# Side-chain substitutions in a minibinder against Lrub_2460

The target was the UPF0125 protein Lrub_2460 from *Legionella*.

Target sequence: MLFVIGPRPCMVNVEIIYMDDAGGVFHKKLTLPSGASVGDAVSQSQLYIQYPETQQLPLGIFSKPVTTATRLREGDRIEVYRPLTIDPKQKRRERAKHAGGRNRQRG

Starting binder sequence: GTYANFSDAQDDRVEEYVRENVDPDATDAVIEGYGETEDGDYYLLRVYWINADGEIRQLIVELDKEMFEYIMKDDENQ

Predicted starting complex, target first:
């Protein structure tokens, strides 16, 4: 019984990460009360102070879209999504053209 | 992080990582950039891929040094 109430399970540990287009990395680990939202984490992190443009960008957790109202779980990592600058299908097609066919074709 | 061109082999290895750890139906994965955490304990790859529904998904994957080096190694064969 004591073990259920020993360490304070009323807190959650989460992260926020943003990688800008110049290679800068914002990565912050936060501890918030259980029941806190993505918006609470963003506010506490001061992300918008360092990168004001991120206020207009979508958020996700583990590749899935979330909103500022989304409730946090232990271990969540909030990621700020940037607009796509690479089309994966197009990039794969360009590499296929570049290879000139199969790798072993005559080198 | 940087915006270097990444090889097919690097993209293929990150695709395998994504299939095993994130989305088992991932296809056409590409590395878009990389960086490190401020504390230097982990390496970061920004990855895009196509999911089972044909949608483009993205994730910054956090890798330990061993996995980062495996994914990012140059193809010494060529």
């Amino acid at each position: 019984m004591l073990f259920v109430i020993g360490p304070r399970p009323c807190m959650v540990n989460v992260e926020i990460i943003y990688m800008d287009d110049a290679g800068g990395v914002f990565h912050k680990k936060l501890t918030l009360p259980s029941g806190a939202s993505v918006g609470d984490a963003v506010s506490q992190s001061q992300l918008y102070i360092q990168y004001p443009e991120t206020q207009q960008l979508p958020l996700g957790i583990f590749s899935k879209p979330v909103t500022t109202a989304t409730r946090l779980r232990e271990g969540d990592r909030i990621e700020v999504y940037r607009p796509l600058t690479i089309d994966p299908k197009q990039k794969r097609r360009e590499r296929a053209k570049h290879a000139g066919g199969r790798n072993r074709q005559r080198g | 992080g940087t915006y270097a061109n990444f090889s097919d082999a690097q993209d293929d290895r990150v695709e395998e990582y994504v299939r095993e750890n994130v989305d088992p139906d991932a296809t056409d994965a590409v590395i878009e950039g990389y960086g490190e955490t401020e504390d230097g304990d982990y390496y970061l790859l920004r990855v895009y891929w196509i999911n089972a529904d044909g949608e483009i998904r993205q994730l910054i994957v956090e890798l330990d040094k061993e996995m980062f080096e495996y994914i990012m190694k140059d193809d010494e064969n060529q």

All structures, and every verdict on whether binding rose, fell or held, were computed rather than measured.

## 1. F6L, D12E and A29V

The F6L/D12E/A29V variant, set against the starting design as the first reference, was predicted to be an equivalent binder. The binder's D12 had formed a salt bridge with target R92, and the backbone of A29 had hydrogen-bonded to the same arginine. Both links disappeared, as did the glancing contacts of F6, while binder D11 gained a salt bridge to target K91. These peripheral interactions seemed exchangeable, and the substitutions were not kept.

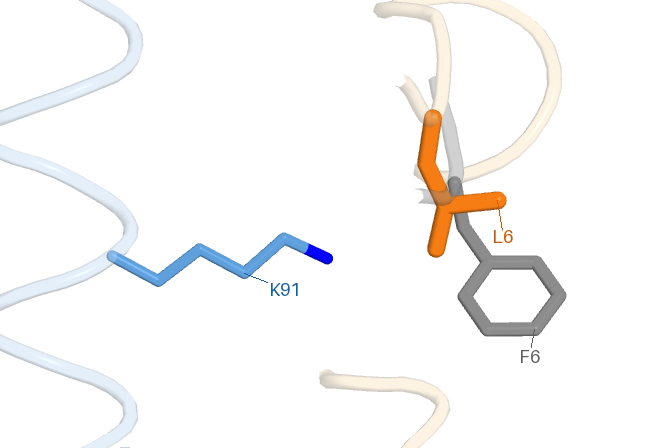
F6L near target K91, with the old side chain in gray, the new one in orange and target residues in blue. These views use one predicted model apiece and draw its polar contacts as dashes; a bond that most other predictions lack is treated as absent in the text.

## 2. L44F, I50L and E62D

With L44F, I50L and E62D, the binder was modelled to grip the target about the same. F44 retained the leucine's contacts with target I17, M19 and V25 and also reached H27, while L50 still lay against target P88 and K89. D62 traded proximity to the like-charged target E15 for a salt bridge with R77. Lost hydrogen bonds from binder I31 and R46 may have offset these gains. The reference stood.

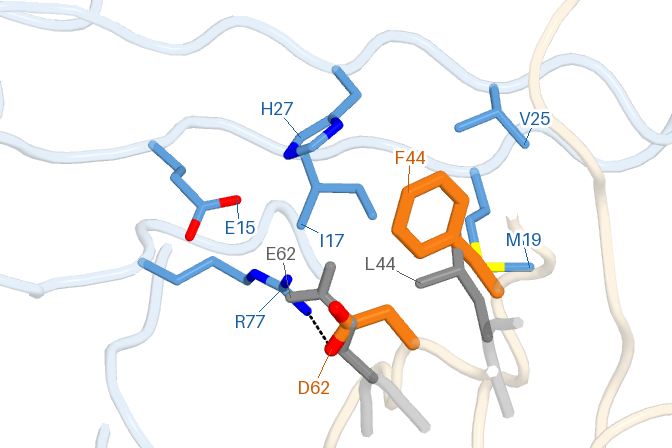
L44F and E62D with target E15, I17, M19, V25, H27 and R77.

## 3. D11E

Relative to the reference, D11E made an equivalent binder in the prediction. The longer acid on the binder's helix paired with target K91 instead of R95, and the binder shifted position. Either basic partner apparently served, and the substitution was not retained.

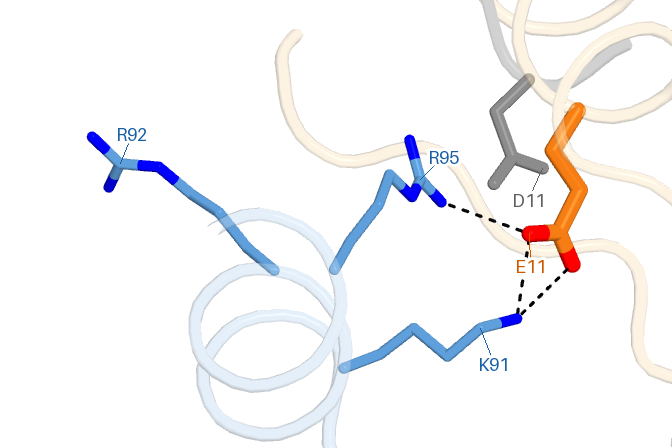
D11E with target K91, R92 and R95.

## 4. G1S, A29V and G35V

With G1S, A29V and G35V in place, the binder was predicted to outbind the reference. G35, on the first strand, had only grazed target M19 and V25, whereas valine settled against M19, G23 and V25 as the binder repositioned. Neither S1 nor V29 made a lasting contact, so covering this nonpolar patch was the likeliest source of the gain, although G35V was never tested alone. All three substitutions entered the new reference.

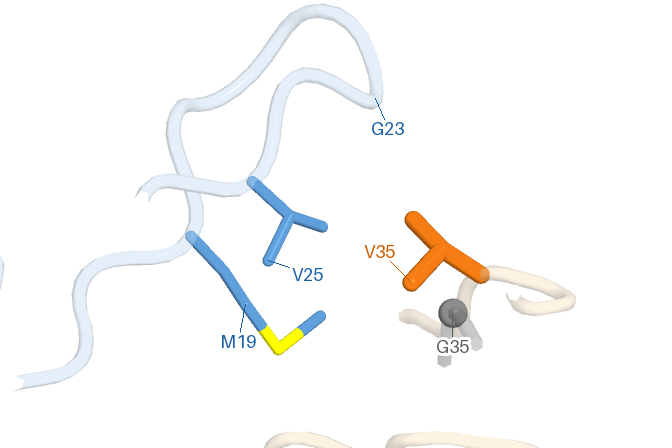
G35V with target M19, G23 and V25.

## 5. D11E, L59G and E62P

The binder was modified through D11E, L59G and E62P, and its predicted affinity fell. Glycine removed the side chain that had rested on target F62 and S63. P62 lay against target R77, but the backbone hydrogen bond from binder I60 to target E79 was lost. Glycine and proline both suit strands poorly, so either could have outweighed the salt bridges from E11 to target K91 and R95. The variant was discarded.

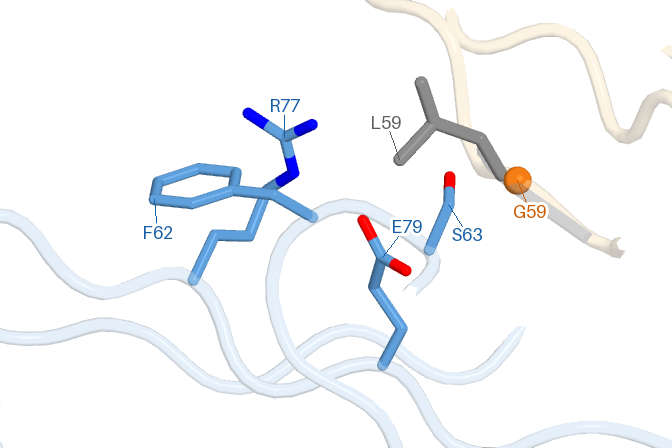
L59G with target F62, S63, R77 and E79.

## 6. W49F

The W49F variant, set against the reference, was a stronger predicted binder and replaced it. Both rings, on the binder's second strand, leaned on target S63, so the direct contact did not explain the gain. Elsewhere, binder Y42 acquired a hydrogen bond to target H27 and binder D11 a salt bridge to target R95, while some links to target R82 were lost. The smaller ring perhaps allowed a better overall seating.

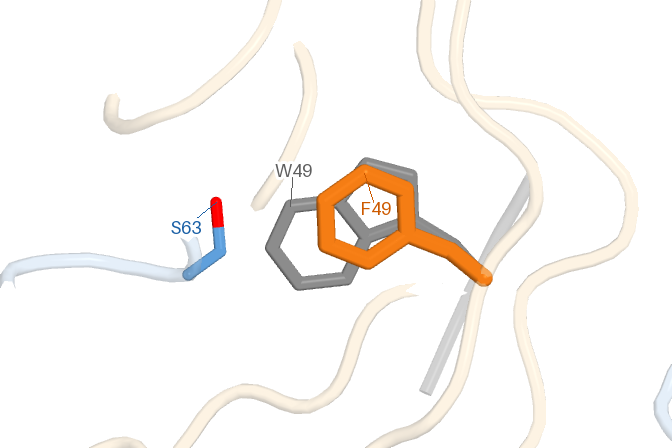
W49F beside target S63.

## 7. R46F, Y48M and R57H

With R46F, Y48M and R57H, the binder was expected to grip the target far worse. F46 touched target I17 and M19 but could not supply the arginine's hydrogen bond to the M19 backbone. M48 kept target P88 while giving up L84, T85 and I86, and H57 let go of target S63 and P65. The binder shifted, and no single substitution could be blamed. None was kept.

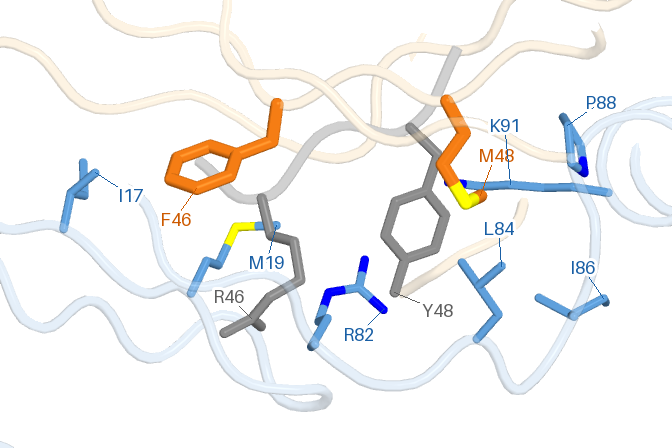
Y48M and R46F with target I17, M19, R82, L84, I86 and P88.

## 8. T27V

Relative to the reference, T27V left the design an equivalent binder by computation. Neither residue at this loop position made a persistent contact with the target, and the reference was unchanged.

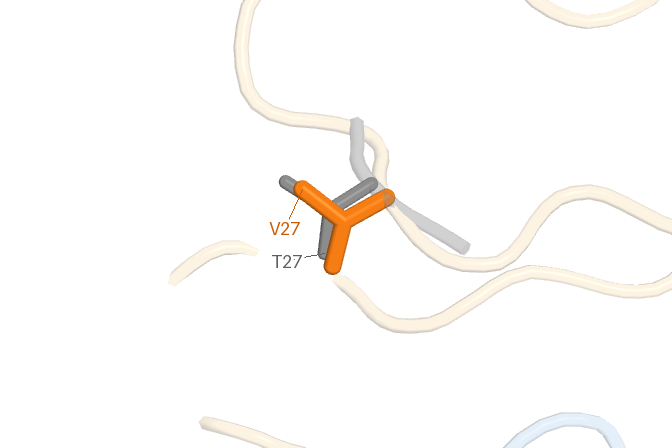
T27V, with no target residue close enough to be drawn.

## 9. V35L, L44E and L59F

With V35L, L44E and L59F in place, the binder was predicted to underperform the reference by a wide margin. L35 and F59 preserved their predecessors' partners, but E44 lost target I17 and V25, holding only M19, and binder Y42 parted from target H27. Placing a carboxylate on a hydrophobic surface was the most plausible cost, though it was not isolated. The set was rejected.

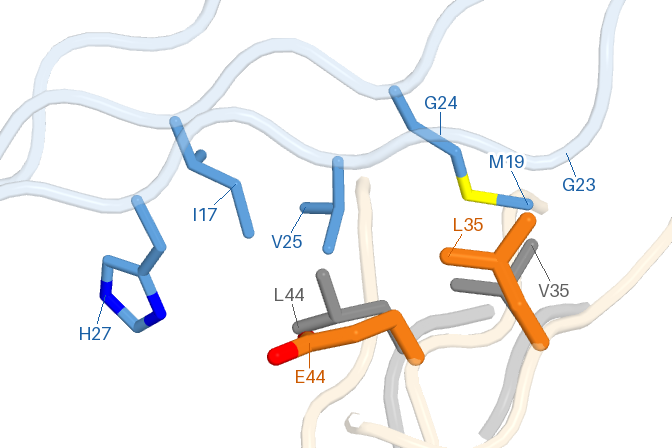
V35L and L44E with target I17, M19, G23, V25 and H27.

## 10. Y34L, R46A and Q58F

The binder was altered through Y34L, R46A and Q58F, and its computed affinity fell sharply. Position 34 only brushed target M19 before and after. A46 still touched M19 but lost the hydrogen bond to its backbone. F58 stayed against target Y81 but lost L84 and the hydrogen bonds to Y81 and R82. The binder moved, probably for want of these polar anchors, and the reference was retained.

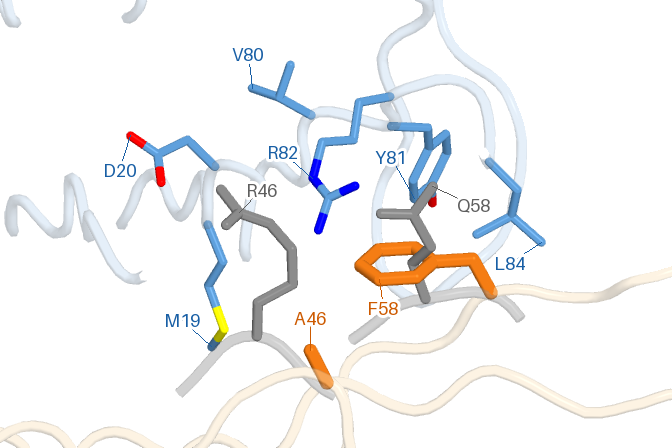
Q58F and R46A with target M19, Y81, R82 and L84.

## 11. L45K

The L45K variant, set against the reference, was a far weaker binder in the prediction. Leucine had scarcely reached target M19, whereas lysine lay along it and hydrogen-bonded to the backbone of target D20. These added contacts did not explain the loss. The binder shifted and lost links to target I86, R92 and R95, suggesting that L45 had supported its fold or orientation. Leucine was kept.

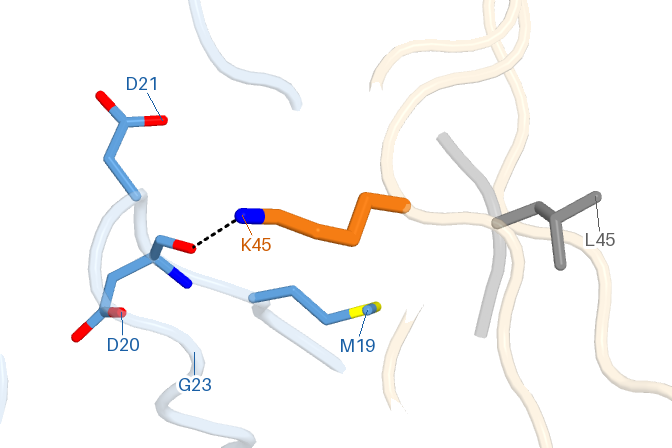
L45K with target M19, D20, D21 and G23.

## 12. F6Y, V29A and E62M

With F6Y, V29A and E62M, the binder was modelled to grip the target better. E62 had formed a salt bridge with target R77 but sat close to the acidic target E15. Methionine removed that repulsion and spread across target I17, H27 and R77. Y6 only skimmed target K91, and the restored A29 made no lasting contact, so E62M was the probable, though unproven, cause. This variant became the reference.

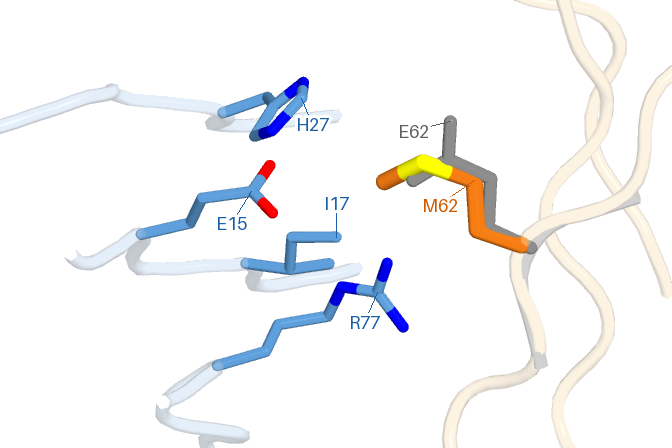
E62M with target E15, I17, H27 and R77.

## 13. Y43F, Y48D and A52S

Relative to the reference, Y43F, Y48D and A52S made an equivalent predicted binder. Positions 43 and 52 had no stable target partners. D48 surrendered the tyrosine's contacts with target L84, T85 and I86 and met P88 instead. The binder shifted, and new contacts from its Y3 and Y6 to target E94, R95 and H98 may have compensated. The substitutions were not adopted.

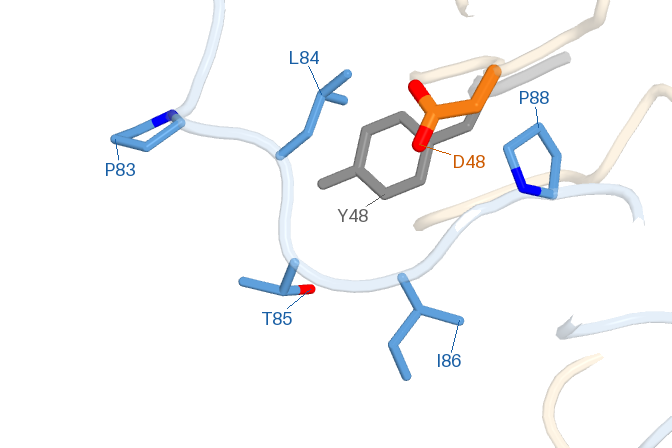
Y48D with target P83, L84, T85, I86 and P88.

## 14. Y3W, V35H and I60M

With Y3W, V35H and I60M in place, the modelled binder appeared to underperform the reference. W3 gained firmer contact with target I86 and K91, and H35 hydrogen-bonded to the backbone of target G23. However, both H35 and M60 lost the contact with target M19 that valine and isoleucine had provided. Poorer coverage of that methionine was a reasonable explanation, and the variant was dropped.

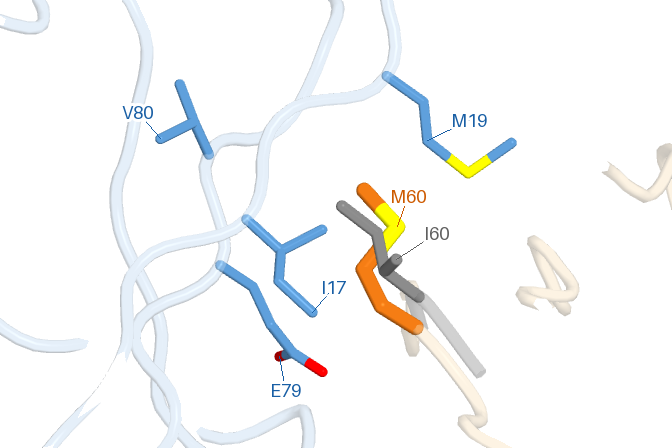
I60M with target I17, M19, E79 and V80.

## 15. Q58L

The binder was changed through Q58L alone, and its predicted affinity fell steeply. Leucine preserved both the side-chain contact and the backbone hydrogen bond with target Y81, but lost target L84 and the hydrogen bond to the R82 backbone. Phenylalanine had forfeited those same interactions in round 10, suggesting that the site needed the glutamine amide more than nonpolar bulk. Q58 was retained.

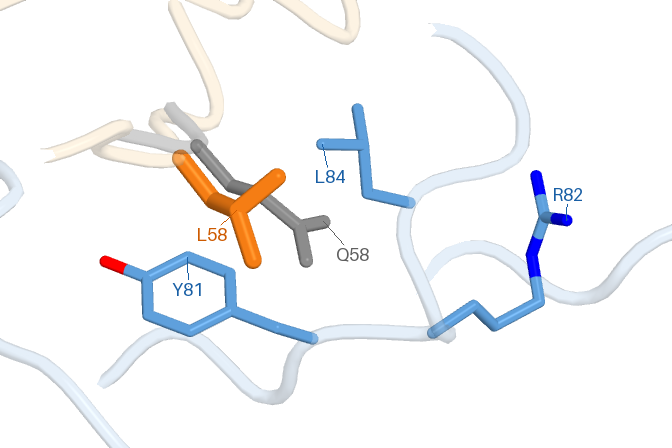
Q58L with target Y81, R82 and L84.

## 16. Y48V

The Y48V variant, set against the reference, was computed to be an equivalent binder. Valine touched target L84 and P88 but lacked the tyrosine's contact with I86 and its hydrogen bonds to T85. Together with round 13, this implied that those bonds contributed little overall. The reference stood.

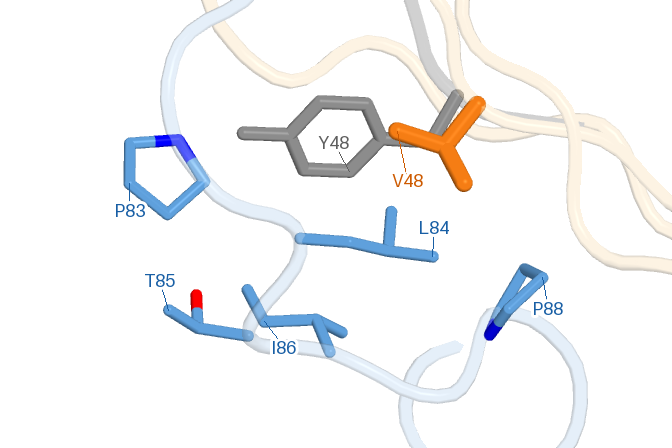
Y48V with target P83, L84, T85, I86 and P88.

## 17. F49Y

With F49Y, the binder was predicted to grip the target worse. Tyrosine remained against target S63 and added a hydrogen bond to it, while binder R57 lost contact with that serine. Tryptophan and tyrosine each carry a polar group and are larger than phenylalanine, so crowding or the cost of shedding water may explain why both fared worse. F49 was kept.

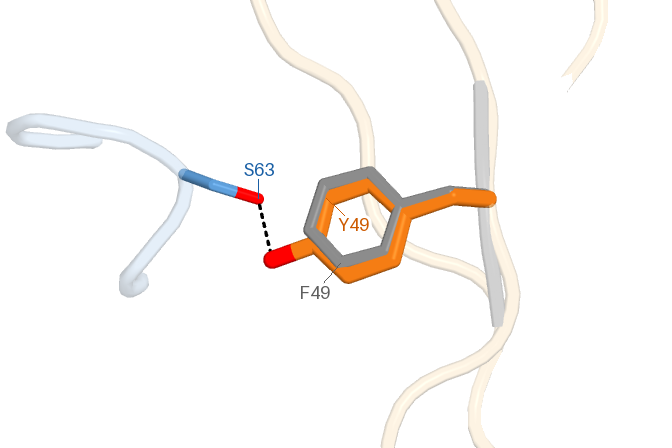
F49Y beside target S63.

## The resulting design

The best design was the reference established in round 12, which differed from the start by G1S, F6Y, G35V, W49F and E62M. It was predicted to bind far better than the starting design, and its interface was modelled with confidence.

Final binder sequence: STYANYSDAQDDRVEEYVRENVDPDATDAVIEGYVETEDGDYYLLRVYFINADGEIRQLIVMLDKEMFEYIMKDDENQ

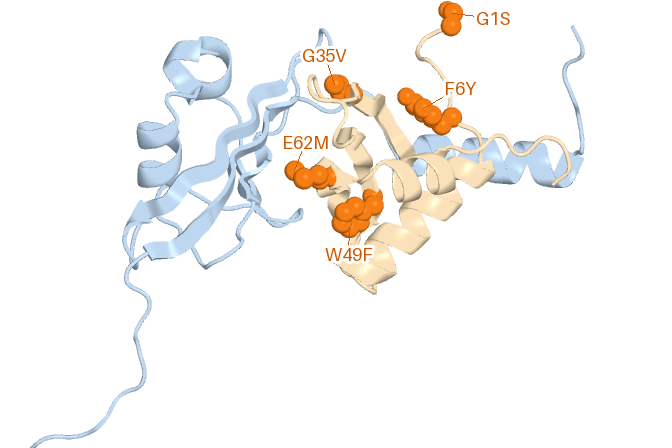
The final complex, with the target in pale blue, the binder in pale orange and the side chains that differ from the start as orange spheres.

## What the predictions favored

The predictions favored nonpolar coverage of the target surface formed by I17, M19, V25 and H27, supplied by binder V35, L44, I60 and M62. An uncharged, flexible side chain seemed to suit position 62, next to target E15 and R77. At the target's F62 and S63 loop, the best design used binder L59 and F49, with phenylalanine preferred to both tryptophan and tyrosine.

They also favored polar side chains that hydrogen-bonded to the target backbone: binder Q58 at target R82 and, on evidence from combined substitutions only, binder R46 at target M19. Acids on the binder's helix paired with target K91, R92 and R95, but the exact pairings appeared flexible, and binder position 48 tolerated quite different side chains.

The clearest things to avoid were a nonpolar replacement for binder Q58 and a lysine at position 45. Combined substitutions also argued against an acid at 44, the removal of R46, the uncovering of target M19, and glycine or proline at binder positions 59 and 62. An added hydrogen bond or salt bridge did not by itself ensure better predicted binding.